The starting design is a nanobody of 116 residues, modelled against the recombination protein NinB from Betaproteobacteria. All the structures and binding effects described here come from computation, and none has been measured in a laboratory.

Target sequence: MTAVTQTLFREFVIRTPDTAKGLVAYLKQHVGPAVQRGRPLRVIVTEEETRRTNEQNRFFHGPVLDAIAEQAWWGGKQYPKEFWKEYFRRRYLLKDEYQTPDGEIVQTYWSTADLSSGRFSAFLNQVQAEAASEWGVEFQ

Starting nanobody: QVQLQESGGGLVQAGGSLRLSCVASGRSISDDIMVWFRQAPGKERKFVAAILSEVIAYAESVKGRFTISRDNAKNTVHLQMNSLKPEDTAVYYCHSEVPQLRKGYWGKGTQVTVSS

Residues are numbered sequentially along each chain, without an antibody numbering scheme. The nanobody sits across a helical stretch of the target that carries F83, Y87 and R90. In its first binding loop, CDR1, D31 reaches the target's R90 and Y109, while I33 lies against W74, F83 and Y87. CDR2 sets L52 and V55 on the helix, and its A50 and A57 join framework residue F47 around the target's Y79. CDR3 runs from the target's W74, past R91, to the acidic pair E130 and E134.

## Candidate 1: L52I and R102V

The binder's L52 rests against target residues F83, E86, Y87 and R90, while its R102 lies beside R91 and forms salt bridges with E130 and E134. Mutating them to isoleucine and valine is predicted to impair binding severely.

No reliable placement emerges for this nanobody, so there are no new contacts to read. Valine cannot make the salt bridges, and isoleucine branches closer to the backbone than leucine, but either change could be responsible.

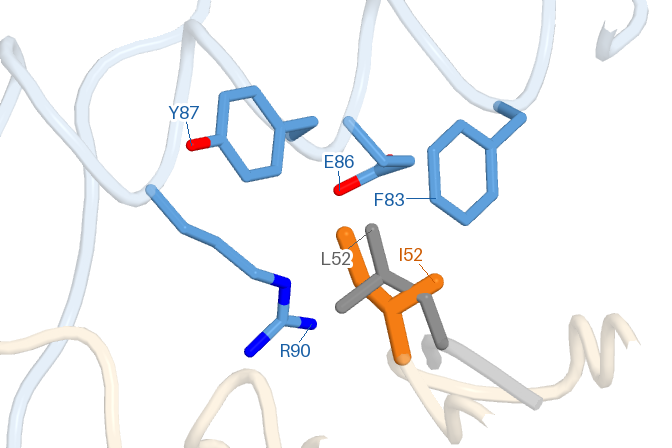
L52I is shown with target residues F83, E86, Y87 and R90 in blue, the old side chain in gray and the new one in orange. In every panel, a dashed line is a polar contact in that particular model; only those that persist from model to model count as bonds in the text.

## Candidate 2: E97Q

In CDR3, E97 lies against the target's W74. E97Q keeps the side chain's shape while removing its charge, and is predicted to impair binding.

Glutamine still touches W74, so the contacts leave the decline unexplained. Simply neutralizing this position does not appear to help.

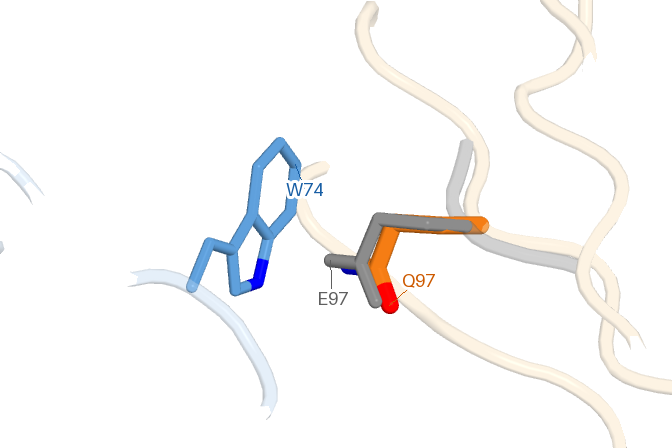
E97Q is shown beside the target's W74.

## Candidate 3: E97Y

This mutation replaces the same glutamate, next to the target's W74, with tyrosine. It is predicted to improve binding, and becomes the best design so far.

Y97 keeps the contact with W74, and the binder's V35 now reaches that tryptophan too. Hydrogen bonds from the binder's P99 backbone to R91 and from its Q100 to Y109 are lost. A ring probably offers the flat face of tryptophan a better partner than glutamate or glutamine does, enough to outweigh those losses.

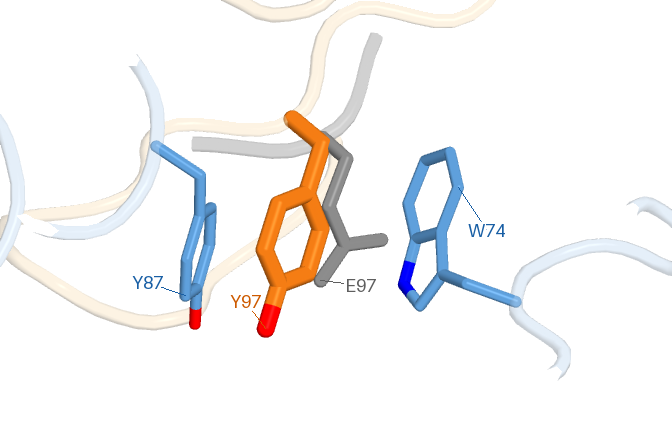
E97Y is shown with the target's W74 and Y87.

## Candidate 4: L52V and S53R

With Y97 in place, two CDR2 neighbors change: L52, which spans the target's F83, E86, Y87 and R90, and S53, which touches E86. The pair is predicted to impair binding.

The shorter V52 no longer reaches Y87. R53 forms a salt bridge with E86 but comes close to the positive charges of R89 and R90. CDR1 also rearranges its contacts, gaining hydrogen bonds to the target's E104, I105 and Q107 while losing packing against W74 and Y109. Looser packing and charge repulsion may both contribute.

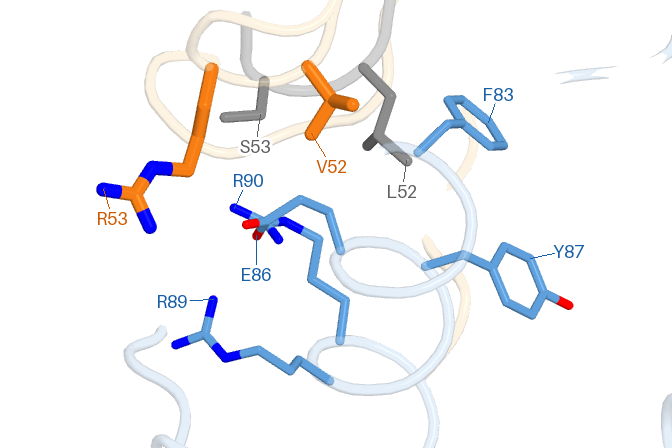
L52V and S53R are shown with the target's F83, E86, Y87, R89 and R90.

## Candidate 5: D31Y and Q100R

The binder's D31 makes a salt bridge with R90 and a hydrogen bond to Y109. Its Q100 touches L94 and hydrogen bonds to Q107 and, through its backbone, to R91. Together the mutations are predicted to improve binding, and both carry forward.

Y31 lies along the target's V106, Q107 and Y109, hydrogen bonds to the backbone of Q107, and uses its own backbone to bond with R90. R100 keeps the R91 and L94 contacts but not the one to Q107, and the binder's P99 regains its bond to R91. Broad coverage of the target's strand may be worth more than the lost salt bridge, though the two mutations cannot be credited separately.

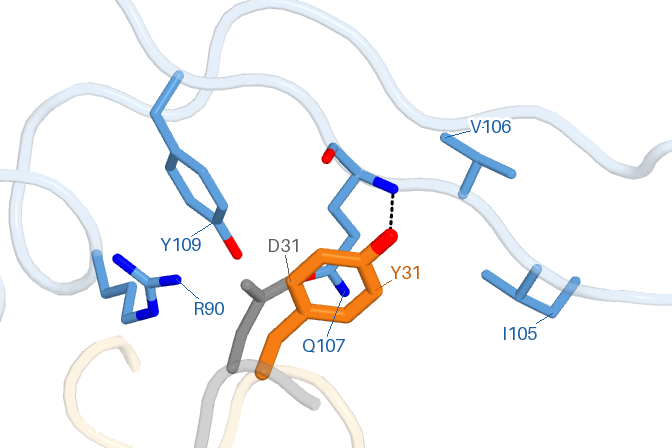
D31Y is shown with the target's R90, I105, V106, Q107 and Y109.

## Candidate 6: A50P and Y97D

In the best design so far, A50 only grazes the target's Y79, and Y97 touches both W74 and Y87. Proline and aspartate at these positions are predicted to impair binding sharply.

The modelled complex is too uncertain to interpret. Aspartate removes a ring from an aromatic patch, while proline could distort the backbone at the start of CDR2, and either might disrupt the fit.

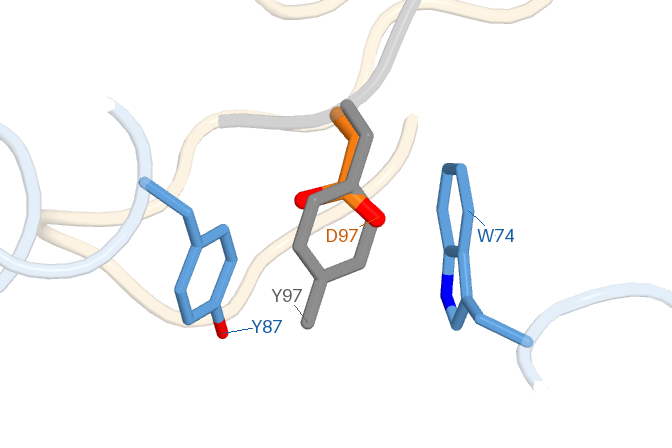
Y97D is shown with the target's W74 and Y87.

## Candidate 7: Y58W and R102Y

The binder's Y58 bonds to the target's K77 through its backbone, and R102 sits by R91 with a salt bridge to E134. This combination is predicted to impair binding greatly.

W58 preserves the backbone bond. Y102 touches and hydrogen bonds to R91 and E130, but the salt bridge is gone. As with candidate 1, this suggests that the acidic patch favors a positive charge, although a second mutation again clouds the reading.

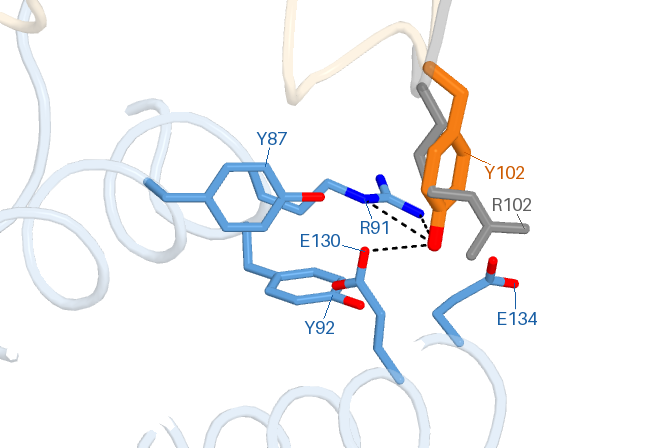
R102Y is shown with the target's Y87, R91, Y92, E130 and E134.

## Candidate 8: V55S and A57P

In CDR2, V55 leans on the target's E82 and F83, and A57 on Y79. Changing them to serine and proline is predicted to impair binding by a wide margin.

The nanobody settles in a different position. S55 finds no lasting partner, P57 touches E82, and the binder's Y31 loses its hold on Q107 and Y109. New contacts from the binder's S28 and I33 do not compensate. Losing a hydrophobic side chain and constraining the backbone may together unseat CDR2.

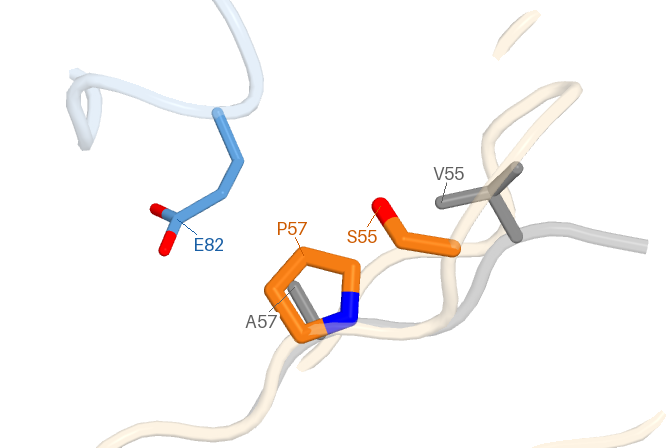
V55S and A57P are shown near the target's E82, with the old binder laid onto the new pose.

## Candidate 9: Y31F and Y58L

The binder's Y31 covers the target's V106, Q107 and Y109 and hydrogen bonds to the Q107 backbone, while Y58 makes its backbone bond to K77. These substitutions are predicted to impair binding.

L58 keeps that bond. F31, lacking a hydroxyl, loses the Q107 hydrogen bond and also the V106 contact. That points to a role for the hydroxyl, but the binder's K63 now approaches the like-charged K77, which could also contribute.

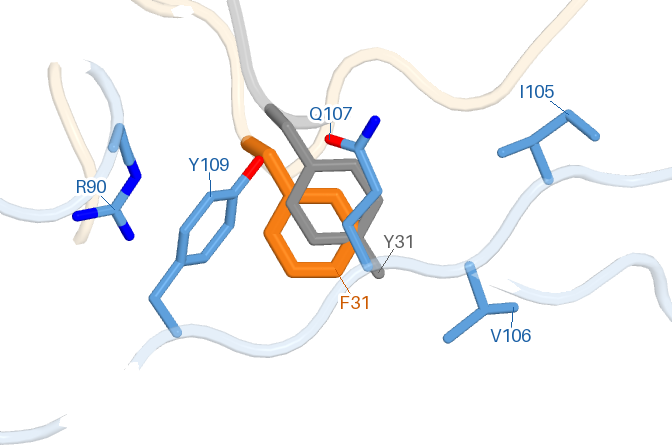
Y31F is shown with the target's R90, I105, V106, Q107 and Y109.

## Candidate 10: I33V and Y97H

Both binder positions face the target's aromatic cluster, with I33 touching W74, F83 and Y87, and Y97 touching W74 and Y87. Making each smaller is predicted to improve binding, and this becomes the best design so far.

V33 stays against F83 and Y87, though neither it nor the binder's V35 now reaches W74. H97 keeps both aromatic contacts and adds a hydrogen bond to Y87, while the binder's A50 settles against Y79. Histidine may suit this spot by combining a flat ring with a well-placed polar atom, but valine could share the credit.

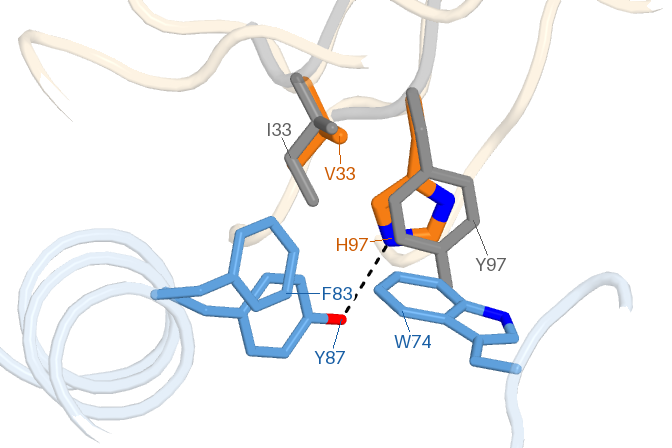
I33V and Y97H are shown with the target's W74, F83 and Y87.

## Candidate 11: L52Y and R100I

The binder's L52 still sits among F83, E86, Y87 and R90, and its R100 touches L94 and makes a backbone bond to R91. Mutating both is predicted to impair binding heavily.

Y52 keeps leucine's partners and adds hydrogen bonds to the backbone of E86 and Y87. I100 keeps L94 but loses the R91 bond. The binder's V33 also parts from Y87, and its F47 from Y79, so the larger ring may be wedging the surfaces apart.

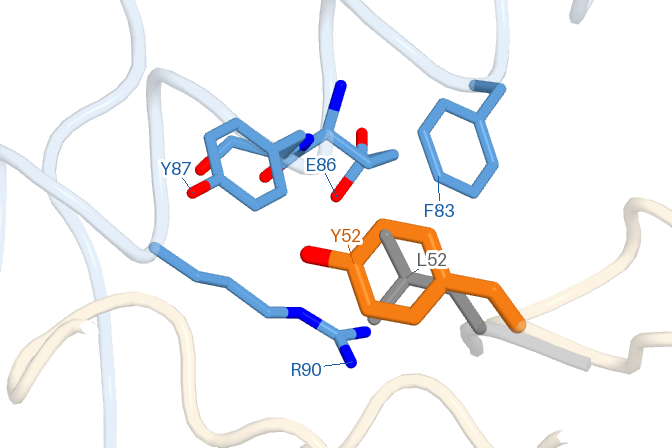
L52Y is shown with the target's F83, E86, Y87 and R90.

## Candidate 12: A57F

The binder's small A57 touches the target's Y79. A phenylalanine here is predicted to impair binding.

F57 reaches K77, Y79, P80 and F83, but the binder's A50 loses contact with Y79. The rigid ring may crowd this corner, so touching more of the target need not mean fitting it better.

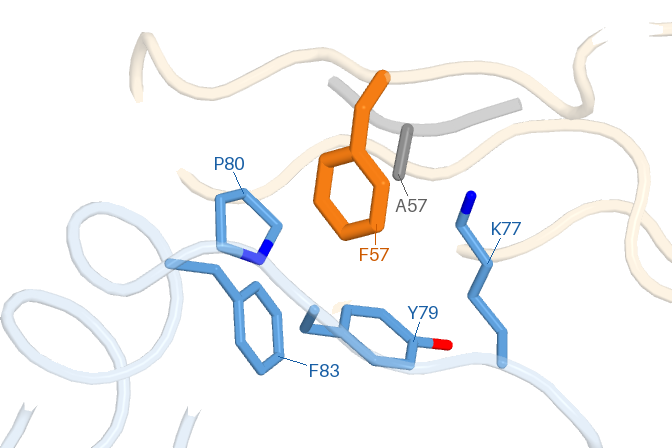
A57F is shown with the target's K77, Y79, P80 and F83.

## Candidate 13: S53R

The binder's S53 now makes only glancing contact with the target's R90. Arginine, introduced alone this time, is predicted to impair binding.

As in candidate 4, R53 pairs with E86 while approaching R89 and R90. Repulsion from those arginines probably outweighs both the salt bridge and a new contact between the binder's V33 and W74.

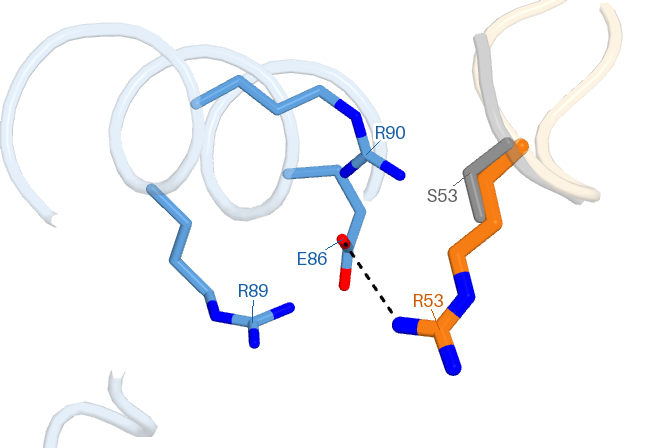
S53R is shown with the target's E86, R89 and R90.

## Candidate 14: V55M

V55, against the target's E82 and F83, becomes a longer and more flexible methionine. Predicted binding is essentially unchanged, so valine stays.

M55 keeps both contacts and extends to E86, while the binder's R70 comes near the target's R90, another positive charge. The position seems to accommodate a longer hydrophobic side chain without rewarding it.

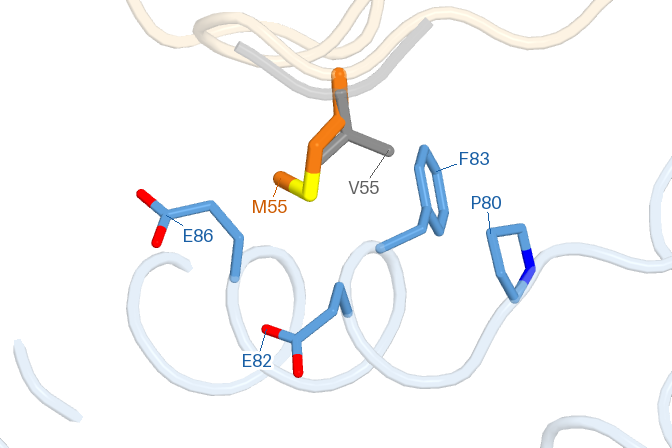
V55M is shown with the target's P80, E82, F83 and E86.

## Candidate 15: S28V and P99S

In CDR1, S28 brushes the target's I105, and in CDR3, P99 nestles against Y87, R90 and R91. The double mutation is predicted to impair binding.

V28 makes firmer contact with I105. S99 keeps Y87 and R91 and bonds to the latter through its backbone, but loses R90. Proline's ring may both fill this space and steady the loop, although its contribution is not isolated.

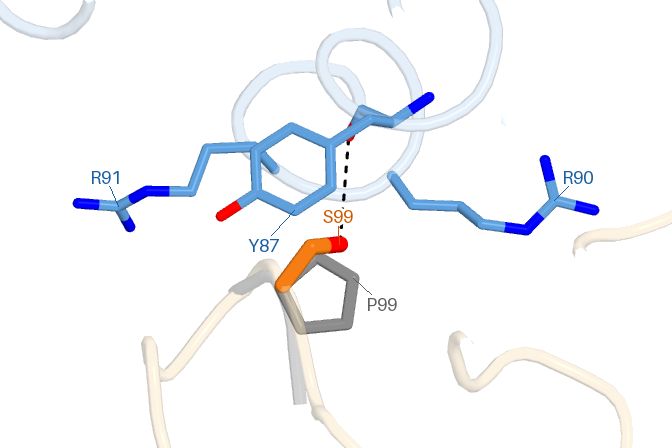
P99S is shown with the target's Y87, R90 and R91.

## Candidate 16: A57E

This mutation puts a negative charge in place of A57, beside the target's Y79. It leaves predicted binding about the same and is not carried forward.

E57 touches K77, Y79 and P80 and forms a salt bridge with K77, while the binder's S28 closes on I105. Flexible glutamate may fit more easily than phenylalanine did, but the cost of drawing charges away from water could cancel the benefit of pairing them.

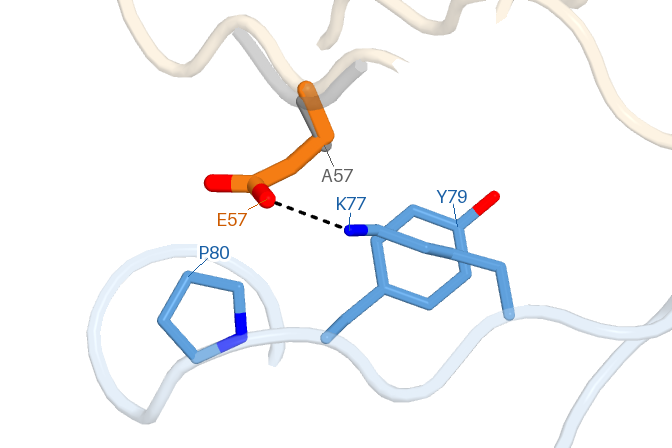
A57E is shown with the target's K77, Y79 and P80.

## Candidate 17: Y31L and S53Q

The binder's Y31 lies along V106, Q107 and Y109, anchored to the Q107 backbone, and its S53 sits just within reach of R90. Leucine and glutamine in their places are predicted to impair binding substantially.

L31 touches R90, Q107 and Y109 and makes a backbone bond to R90, while Q53 also touches and hydrogen bonds to that arginine. The V106 contact and the Q107 bond disappear, just as with phenylalanine. This again suggests that tyrosine's reach and hydroxyl matter, though Q53 may add a cost of its own.

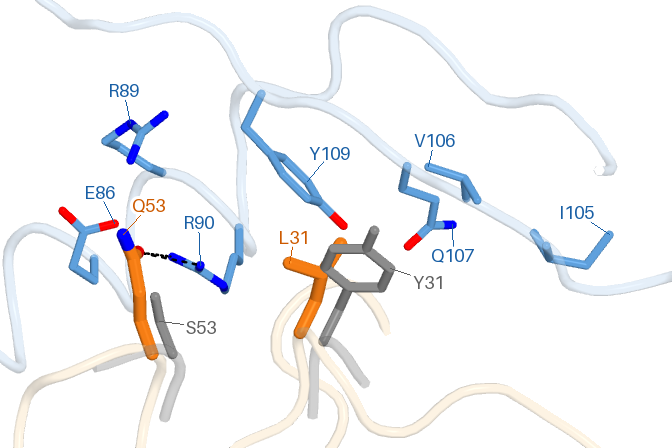
Y31L and S53Q are shown with the target's E86, R89, R90, I105, V106, Q107 and Y109.

## Candidate 18: S28T and L52Q

The binder's S28 skims the target's I105, and its L52 fills the space by F83, E86, Y87 and R90. These two mutations are predicted to impair binding.

T28 rests against I105. Q52 touches F83, E86 and Y87 and hydrogen bonds to the F83 backbone, but loses R90. A polar amide is plausibly a poorer match than leucine for these aromatic neighbors, although T28 cannot be ruled out.

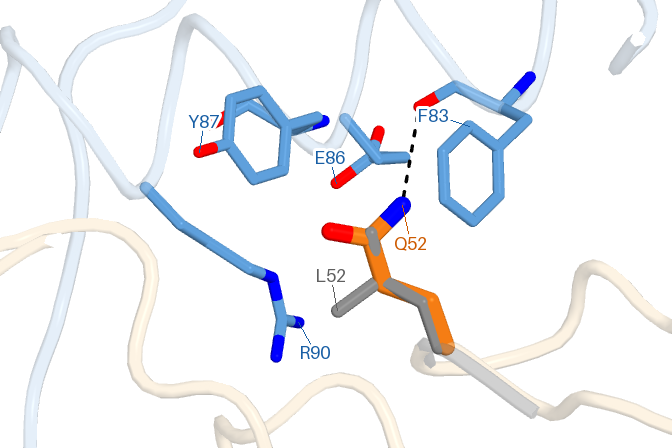
L52Q is shown with the target's F83, E86, Y87 and R90.

## The resulting design

The best design overall is candidate 10, which differs from the start by D31Y, I33V, E97H and Q100R. It is predicted to bind far better than the starting nanobody, and its interface is modelled with confidence.

Final sequence: QVQLQESGGGLVQAGGSLRLSCVASGRSISYDVMVWFRQAPGKERKFVAAILSEVIAYAESVKGRFTISRDNAKNTVHLQMNSLKPEDTAVYYCHSHVPRLRKGYWGKGTQVTVSS

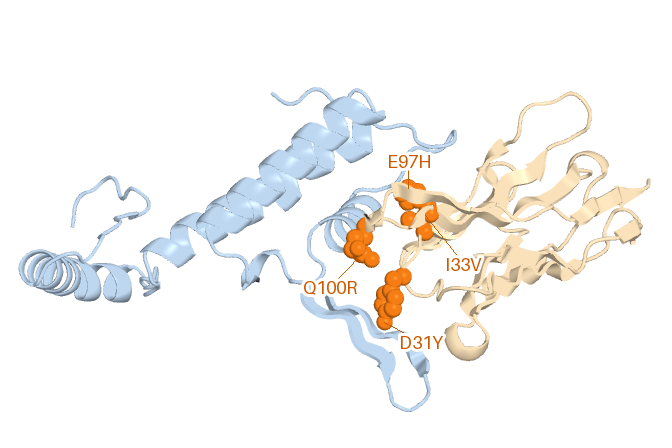
The whole final complex is shown with the target in pale blue, the binder in pale orange and the side chains that differ from the start as orange spheres.

## What this target wants from a binder

The predictions favor a close fit to the target's aromatic W74, F83 and Y87. That means a ring at binder position 97, where tyrosine helps on its own and histidine, paired with valine at 33, does better still. Leucine at 52 and proline at 99 complete the packing against the helix. Every candidate that replaces either has poorer predicted binding, though always with a second mutation present.

Around this center, the predictions favor tyrosine at binder position 31, lying along the target's strand and bonding to Q107, and arginine at 102, facing E130 and E134. Arginine at 100 accompanies that tyrosine and contacts R91 and L94. On the other side, the binder's F47, A50 and A57 surround Y79, the backbone of its Y58 holds K77, and either valine or methionine serves at 55.

The predictions argue against a positive charge at binder position 53, beside the target's R89 and R90, and against a bulky ring at 57. Less certainly, they also discourage proline at 50 or 57. Extra contacts and salt bridges repeatedly bring no predicted gain here, so a new side chain is best judged by its whole neighborhood and by the contacts it displaces.